The target is a DUF305 domain-containing protein from Methylobacteriaceae.

Target sequence: MVDRGYPLRRLRVKDYNDNDVRFIRGMIPHHEMAIRMASTEIVYGSNPWAKQLALSIKAAQKAEIDQMRAWLTQRGLSESGGGHSM

Starting nanobody, numbered sequentially along the chain: DVQLVESGGGLVQPGGSLRLSCAASGDTFGIDQVGWYRQAPGKQRELVATIDALGKINYADSVKGRFTISRDNAKNTVYLQMNSLRPEDTAVYYCNAVDVDVNNRKLDYWGQGTLVTVSS

Computed backbone of the complex, before any changes:
Amino acid sequence: MVDRGYPLRRLRVKDYNDNDVRFIRGMIPHHEMAIRMASTEIVYGSNPWAKQLALSIKAAQKAEIDQMRAWLTQRGLSESGGGHSM
Amino acid sequence: DVQLVESGGGLVQPGGSLRLSCAASGDTFGIDQVGWYRQAPGKQRELVATIDALGKINYADSVKGRFTISRDNAKNTVYLQMNSLRPEDTAVYYCNAVDVDVNNRKLDYWGQGTLVTVSS
Repeated sequence: MVDRGYPLRRLRVKDYNDNDVRFIRGMIPHHEMAIRMASTEIVYGSNPWAKQLALSIKAAQKAEIDQMRAWLTQRGLSESGGGHSM
Repeated sequence: DVQLVESGGGLVQPGGSLRLSCAASGDTFGIDQVGWYRQAPGKQRELVATIDALGKINYADSVKGRFTISRDNAKNTVYLQMNSLRPEDTAVYYCNAVDVDVNNRKLDYWGQGTLVTVSS
């Protein structure tokens, strides 16, 4: 059987769907909570390995929040519900 | 960088109350802890109260039951409600914010201070 694909019209197809938006919007507040938990470990924790893990989590997830917010802004999307503060 | 501005200091009679405010601006997202310190003339700066990013609070023994630290995240502001003030509470009160970086280096930010005088 011979199949003939049609060319895609690049300008009319978004590079994301509703599941992508829901995932990004949902992950931002989850990352914010993880960072708050990491902050308490950084301040009050005594175990060196656990404190270093918390520092690593704080840095990595702060960078990911920045990326997720940029991803939304680049597509004309807002954070749902007017955003959460920490 | 983080900028901190204290306000609310003044002259008050013993037994009176004051509320101090610390307004934070700049890149506040990474702040691990905010707190109040005080320095009386001729004394070392001492801890008064702290609140961390998760909301865990600590008080110096000398102020427990009289002072309350709180936070308004919408305004990026931390408060110190000071009740039952005593002459011994006379000091310059400083707001402090702490950010610990990935290399375990502590970055402290300090406000300019606000004077509290309890006269008797």

All structures and binding outcomes described here were predicted by computer rather than measured.

## Design 1: D99

The first edit was D99->G in the binder's CDR3, where the aspartate formed a salt bridge with target K58. The design was predicted to bind far worse than the starting nanobody, which remained the running best. No reliable bound structure emerged. Glycine removes the negative charge and loosens the backbone, and either effect could have unsettled the loop beside the lysine.

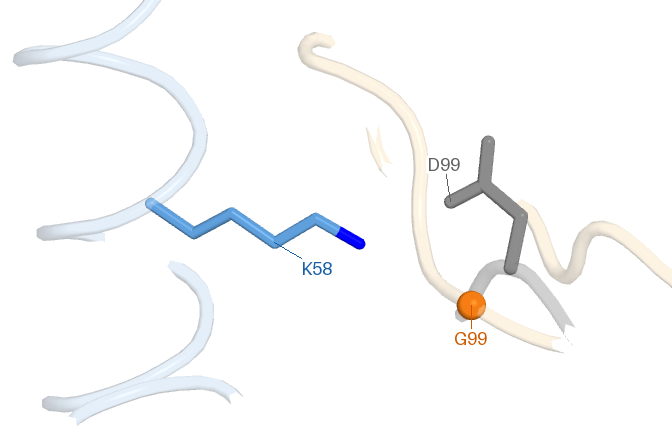
D99->G laid onto the earlier pose near target K58, with the old side chain gray, the new one orange and the target blue. Only one of the repeated predictions is pictured each time, with dashes for its possible hydrogen bonds; the text goes by what most predictions agree on, which may be fewer bonds.

## Design 2: G30 and A53

G30->Y in CDR1 was paired with A53->Y in CDR2. The glycine's backbone had hydrogen-bonded to target K58, and the alanine had rested against target R36. Predicted binding was far worse, and both edits were dropped. The complex could not be modelled with confidence. Two aromatic rings in place of very small residues may have crowded the interface.

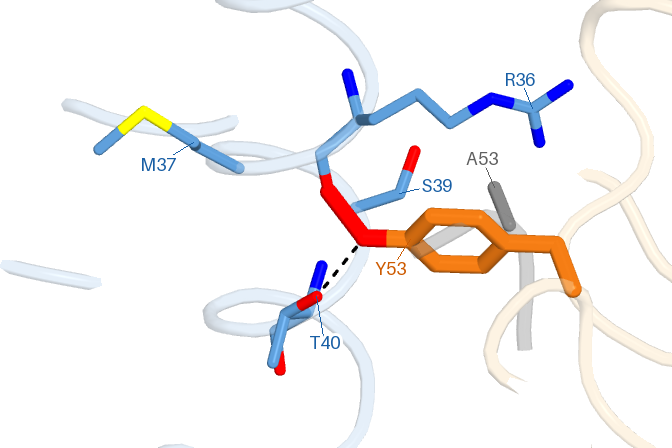
A53->Y with target R36, M37, S39 and T40.

## Design 3: G30, Q33 and N58

This design combined G30->T and Q33->L in CDR1 with N58->K in CDR2. G30 had its backbone bond to target K58, Q33 lay against target V43, and N58 only grazed target Y44.

It was predicted to bind better and became the running best. T30 kept the backbone bond and added packing against target K58 and K62. L33 offered target V43 a nonpolar partner, and the binder's new K58 lay against target Y44, although binder L54 lost contact with target M37. Fuller packing probably helped, but no edit can be credited individually.

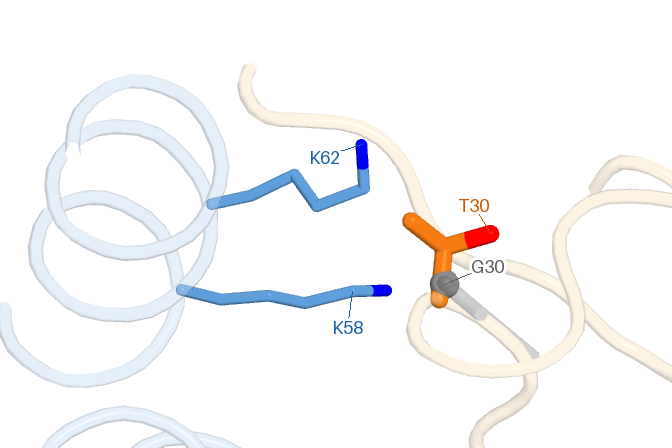
G30->T with target K58 and K62.

## Design 4: D52 and A53

The neighbouring CDR2 edits D52->W and A53->D came next. D52 had hydrogen-bonded to target T40 and packed against T40 and Y44, while A53 touched target R36. The pair was predicted to bind far worse than design 3 and was discarded. Its placement on the target was uncertain. An aspartate near an arginine looks attractive, but any benefit may have been outweighed by replacing the small polar D52 with a bulky ring.

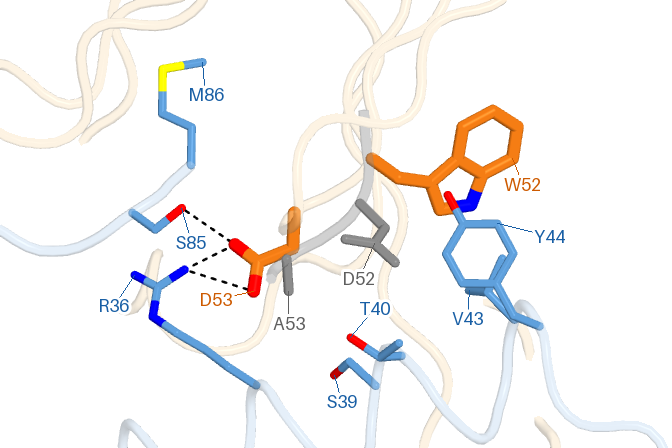
D52->W and A53->D with target R36, T40, V43 and Y44.

## Design 5: D32, A53 and K56

Here the binder received D32->Q, A53->S and K56->R. In CDR1, D32 had hydrogen-bonded to target S39 and formed a salt bridge with target K58. A53 met target R36, and K56 in CDR2 met target Y44. Binding was predicted to be far worse, leaving design 3 in place. No dependable pose was found. Glutamine cannot form the salt bridge, a plausible cause, though the other edits may have contributed.

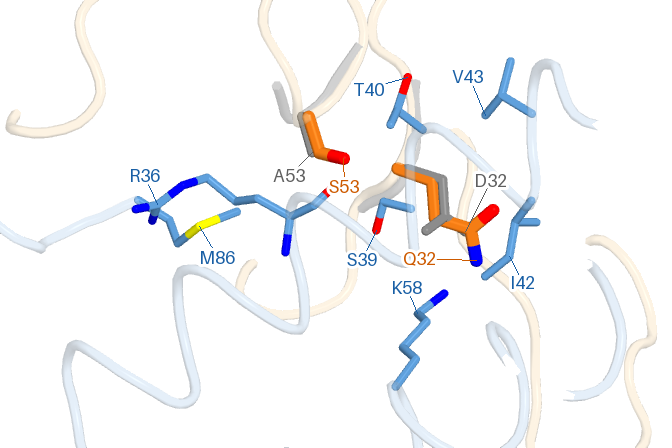
D32->Q and A53->S laid onto the earlier pose near target R36, S39 and K58.

## Design 6: F29, D32 and L33

F29->L, D32->E and L33->V all altered CDR1. In the running best, F29 packed against target E32 and R69, D32 engaged target S39 and K58, and L33 touched target V43. The design was predicted to bind worse and was set aside.

L29 contacted target E32, I35, K62 and I65, and the binder's E32 preserved both the hydrogen bond and the salt bridge. The shorter V33, however, had no stable contact. Binder D52 traded target T40 for a hydrogen bond to Y44, A53 left target R36, and binder D27 approached the like-charged target D66. These shifts apparently outweighed a backbone bond gained between binder V102 and target Q52.

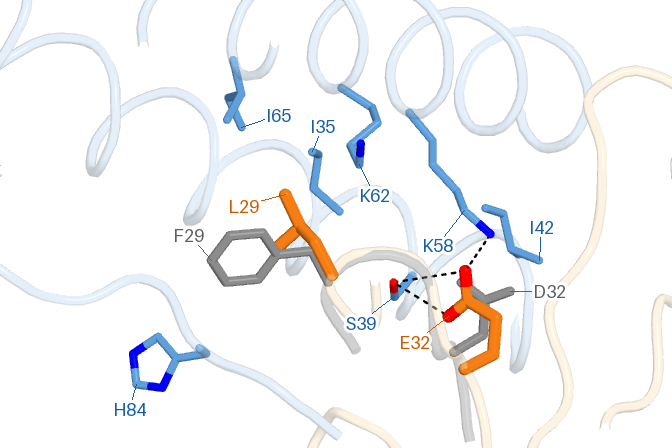
F29->L and D32->E with target I35, S39, K58, K62 and I65.

## Design 7: T30, A53 and K58

The binder's edits were T30->S, A53->Y and K58->R. T30 had lain against target K58 and K62, A53 against target R36, and binder K58 against target Y44. The prediction was for far worse binding, so none was kept. The pose was unreliable. Serine lacks threonine's methyl group, but the tyrosine shared with design 2 is also a suspect.

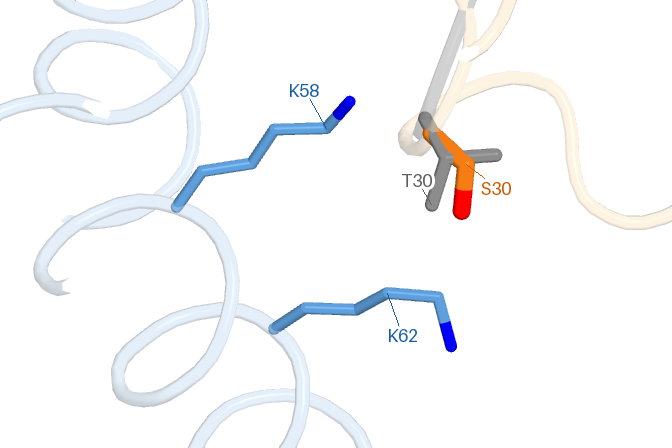
T30->S with target K58 and K62.

## Design 8: F29, D32 and L54

F29->W and D32->R were joined by L54->I in CDR2. F29 had touched target E32 and R69, D32 had bonded to target S39 and K58, and L54 had packed against target R36 and T40. This combination was predicted to bind far worse, and design 3 stood. No convincing complex formed in the model. Arginine at binder position 32 would face the target's lysine with a like charge, probably turning attraction into repulsion.

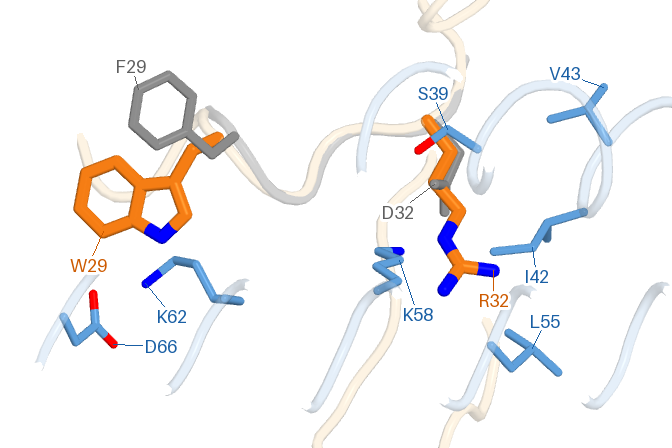
F29->W and D32->R laid onto the earlier pose near target S39, K58, K62 and D66.

## Design 9: T30, D32 and A53

T30->G restored the original glycine, alongside D32->E and A53->L. The outgoing residues had contacted target K58 and K62, S39 and K58, and R36, respectively. Predicted binding fell far below the running best, and the edits were abandoned. The binder had no well-defined position. Since G30 and E32 had each appeared in a modelled complex before, the leucine or the combination may have been responsible.

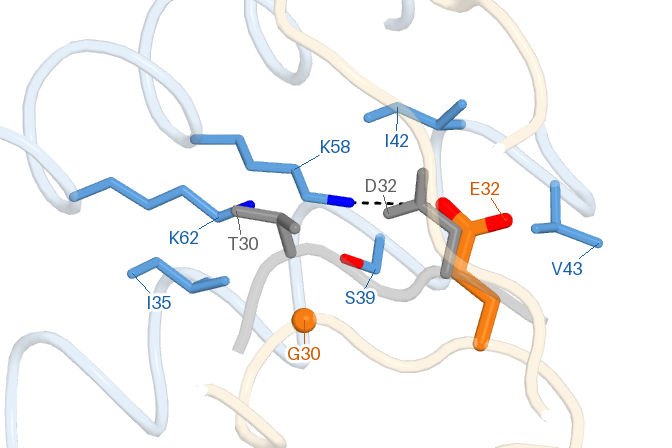
D32->E and T30->G with target S39, K58 and K62.

## Design 10: D52, V102 and N104

D52->E was combined with V102->T and N104->R in CDR3. D52 had engaged target T40 and Y44, V102 had packed against target A59, and N104 against target L55. The result, predicted to bind far worse, was not retained. Its pose was unresolved. A longer acid might miss T40, while a hydroxyl and a positive charge might suit the nonpolar A59 and L55 poorly.

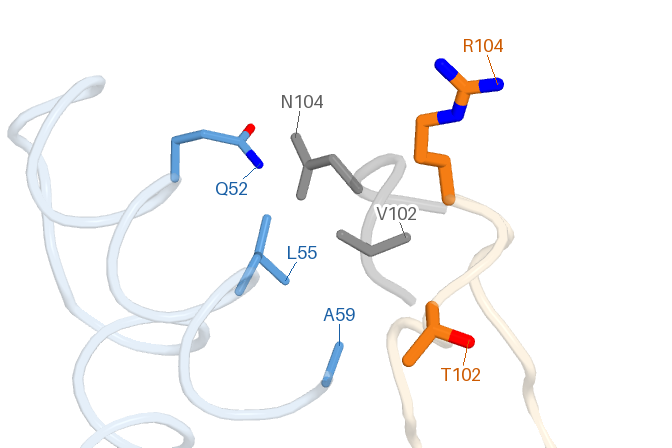
V102->T and N104->R laid onto the earlier pose near target Q52, L55 and A59.

## Design 11: D52 and D99

D52->H and D99->N replaced the aspartates that bonded to target T40 and K58, respectively. Design 3 stayed the running best, as this one was predicted to bind far worse. No trustworthy pose resulted. Asparagine keeps roughly aspartate's shape without its charge, so the outcome is consistent with design 1 in suggesting that the salt bridge matters, although the histidine clouds the comparison.

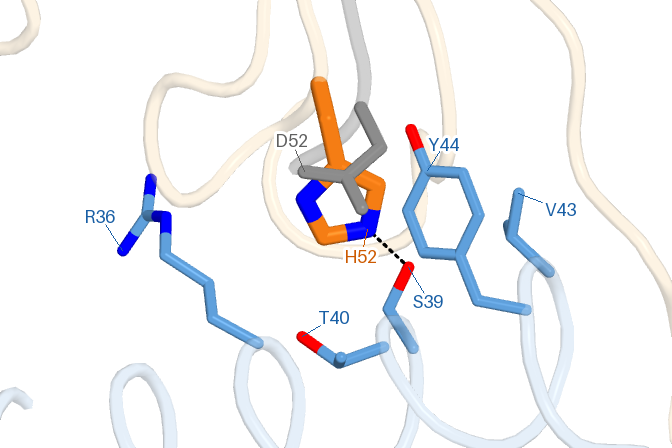
D52->H with target R36, S39, T40, V43 and Y44.

## Design 12: L54 and V100

L54->Q in CDR2 came with V100->Y in CDR3. L54 had packed against target R36 and T40. V100 had touched target I42 and L55, with its backbone hydrogen-bonded to target K58.

The design was predicted to bind better, and both edits were carried forward. Q54 packed against target R36 and M37 and hydrogen-bonded to T40, which binder D52 no longer packed against. Y100 kept I42 and the backbone bond but lost L55. An amide able to pair with the threonine's hydroxyl may explain the gain, though neither edit was tested alone.

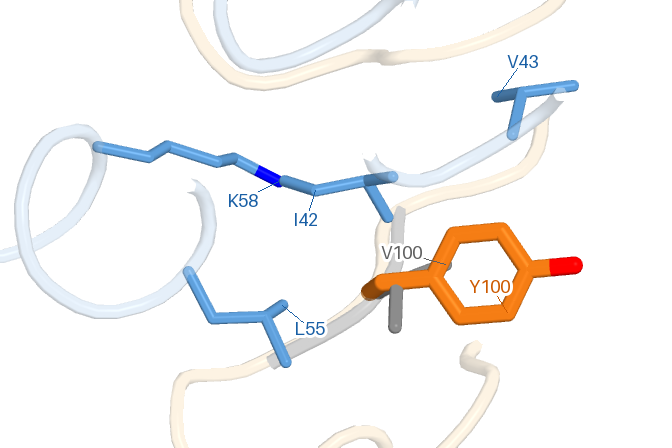
V100->Y with target I42, V43, L55 and K58.

## Design 13: F29

The single edit F29->T removed a CDR1 ring that, in design 12, packed against target E32, I35, K62 and I65. This design was predicted to bind far better and took over as the running best.

T29 touched only target K62, while binder D32 gained packing against target K58 and binder D27 moved near the like-charged target D66. These contacts do not readily explain so large a gain. Perhaps a compact, partly polar residue let CDR1 settle more comfortably.

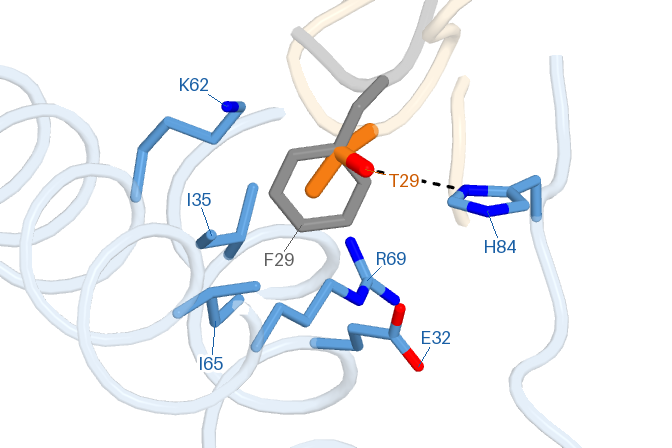
F29->T with target E32, I35, K62, I65 and R69.

## Design 14: D32, D52 and N104

The edits D32->E, D52->Y and N104->A spanned all three CDRs. D32 had bonded to target S39 and K58, D52 had bonded to target T40 and touched Y44, and N104 had rested on target L55. Far worse binding was predicted, and design 13 was kept. The model gave no secure pose. As with every earlier replacement of D52, other edits came along, so its importance remains an inference.

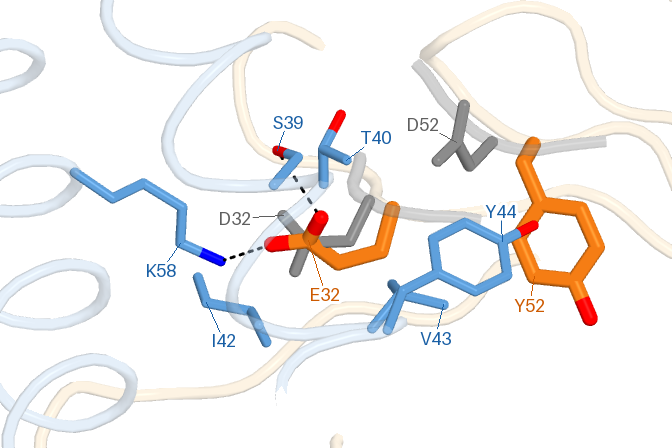
D32->E and D52->Y with target S39, T40, Y44 and K58.

## Design 15: A53

A53->W alone enlarged the CDR2 residue that packed against target R36. It was predicted to bind worse, so the alanine stayed. W53 still touched R36, but neighbouring binder Q54 lost target M37. The ring could evidently be accommodated, though it may have nudged the loop out of its preferred fit.

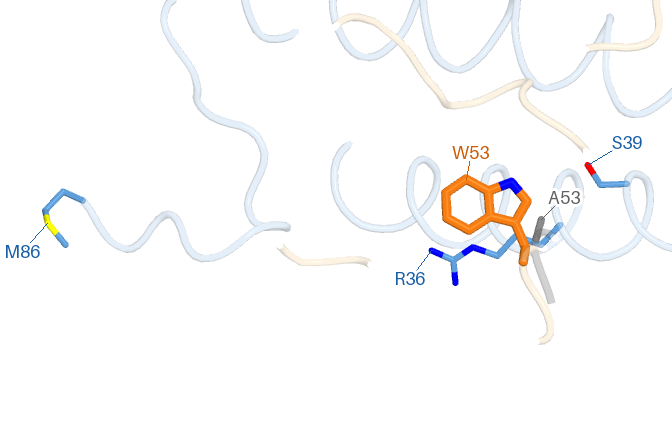
A53->W with target R36, S39 and M86.

## Design 16: T29 and D99

T29->G and D99->E changed the residues that packed against target K62 and formed a salt bridge with target K58, respectively. The design was predicted to bind worse than the running best and was dropped. G29 merely brushed target I35, and E99 scarcely met K58. Binder D27 no longer lay close to target D66, but that relief apparently did not offset the losses. Keeping the charge at position 99 had not preserved the bridge, suggesting that length matters too.

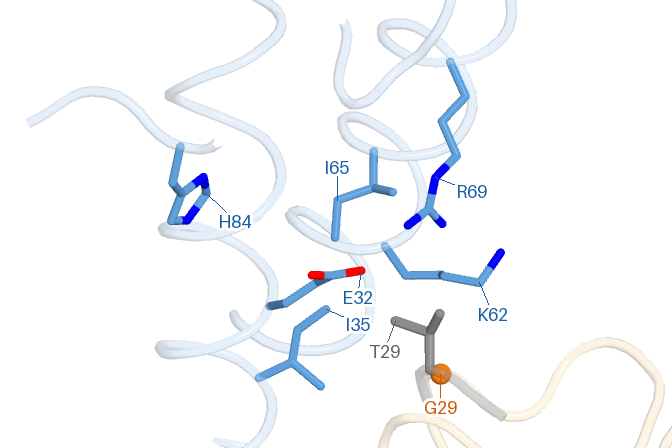
T29->G with target E32, I35, K62, I65 and R69.

## Design 17: T30, D32 and Y100

This design carried T30->V, D32->G and Y100->F. T30 had contacted target K58 and K62, D32 target S39 and K58, and Y100 target I42 and K58. It was predicted to bind far worse and was not adopted. No confident complex was obtained. Losing the D32 carboxylate seems the likeliest cause, although the other edits each removed a hydroxyl.

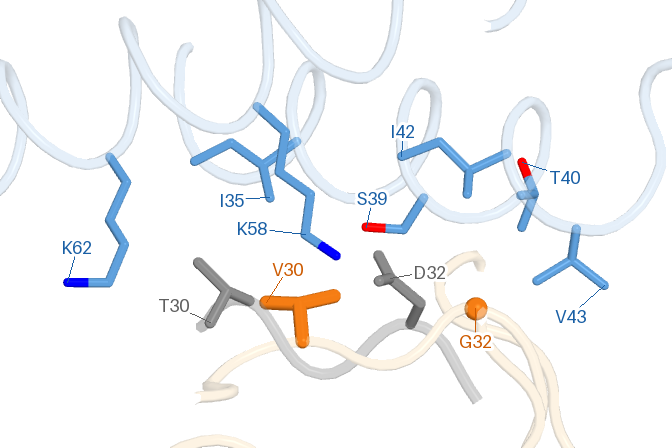
T30->V and D32->G with target S39, K58 and K62.

## What the predictions favor

Design 13 was the best overall, with a confidently modelled interface, and was predicted to bind far better than the start. It carried F29->T, G30->T, Q33->L, L54->Q, N58->K and V100->Y.

Final sequence: DVQLVESGGGLVQPGGSLRLSCAASGDTTTIDLVGWYRQAPGKQRELVATIDAQGKIKYADSVKGRFTISRDNAKNTVYLQMNSLRPEDTAVYYCNAVDYDVNNRKLDYWGQGTLVTVSS

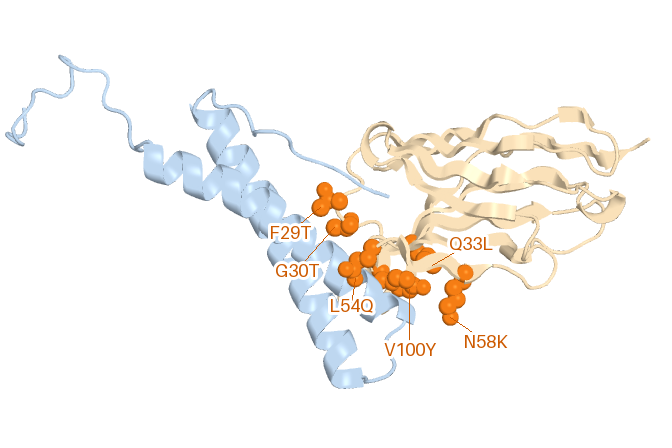
The final complex, with the target pale blue, the binder pale orange and side chains that differ from the start as orange spheres.

The predictions favor a binder that surrounds target K58, with aspartates at binder positions 32 and 99 for salt bridges and backbone hydrogen bonds from positions 30 and 100. Threonines at 29 and 30 suit the neighbouring target K62.

Along the helix spanning target R36 to Y44, they favor small A53 against R36, polar D52 and Q54 for T40, Y100 against I42, nonpolar L33 against V43, and binder K56 and K58 against Y44. Binder V102 and N104 cover target A59 and L55. Framework and CDR1 residues also enclose the target's terminal M86, although no edit tested those contacts.

The predictions argue against removing or lengthening the aspartates at 32, 52 and 99, or putting large rings at 29 and 53. Only the lessons at 29, 53 and 99 have support from single edits; the rest were inferred from combinations.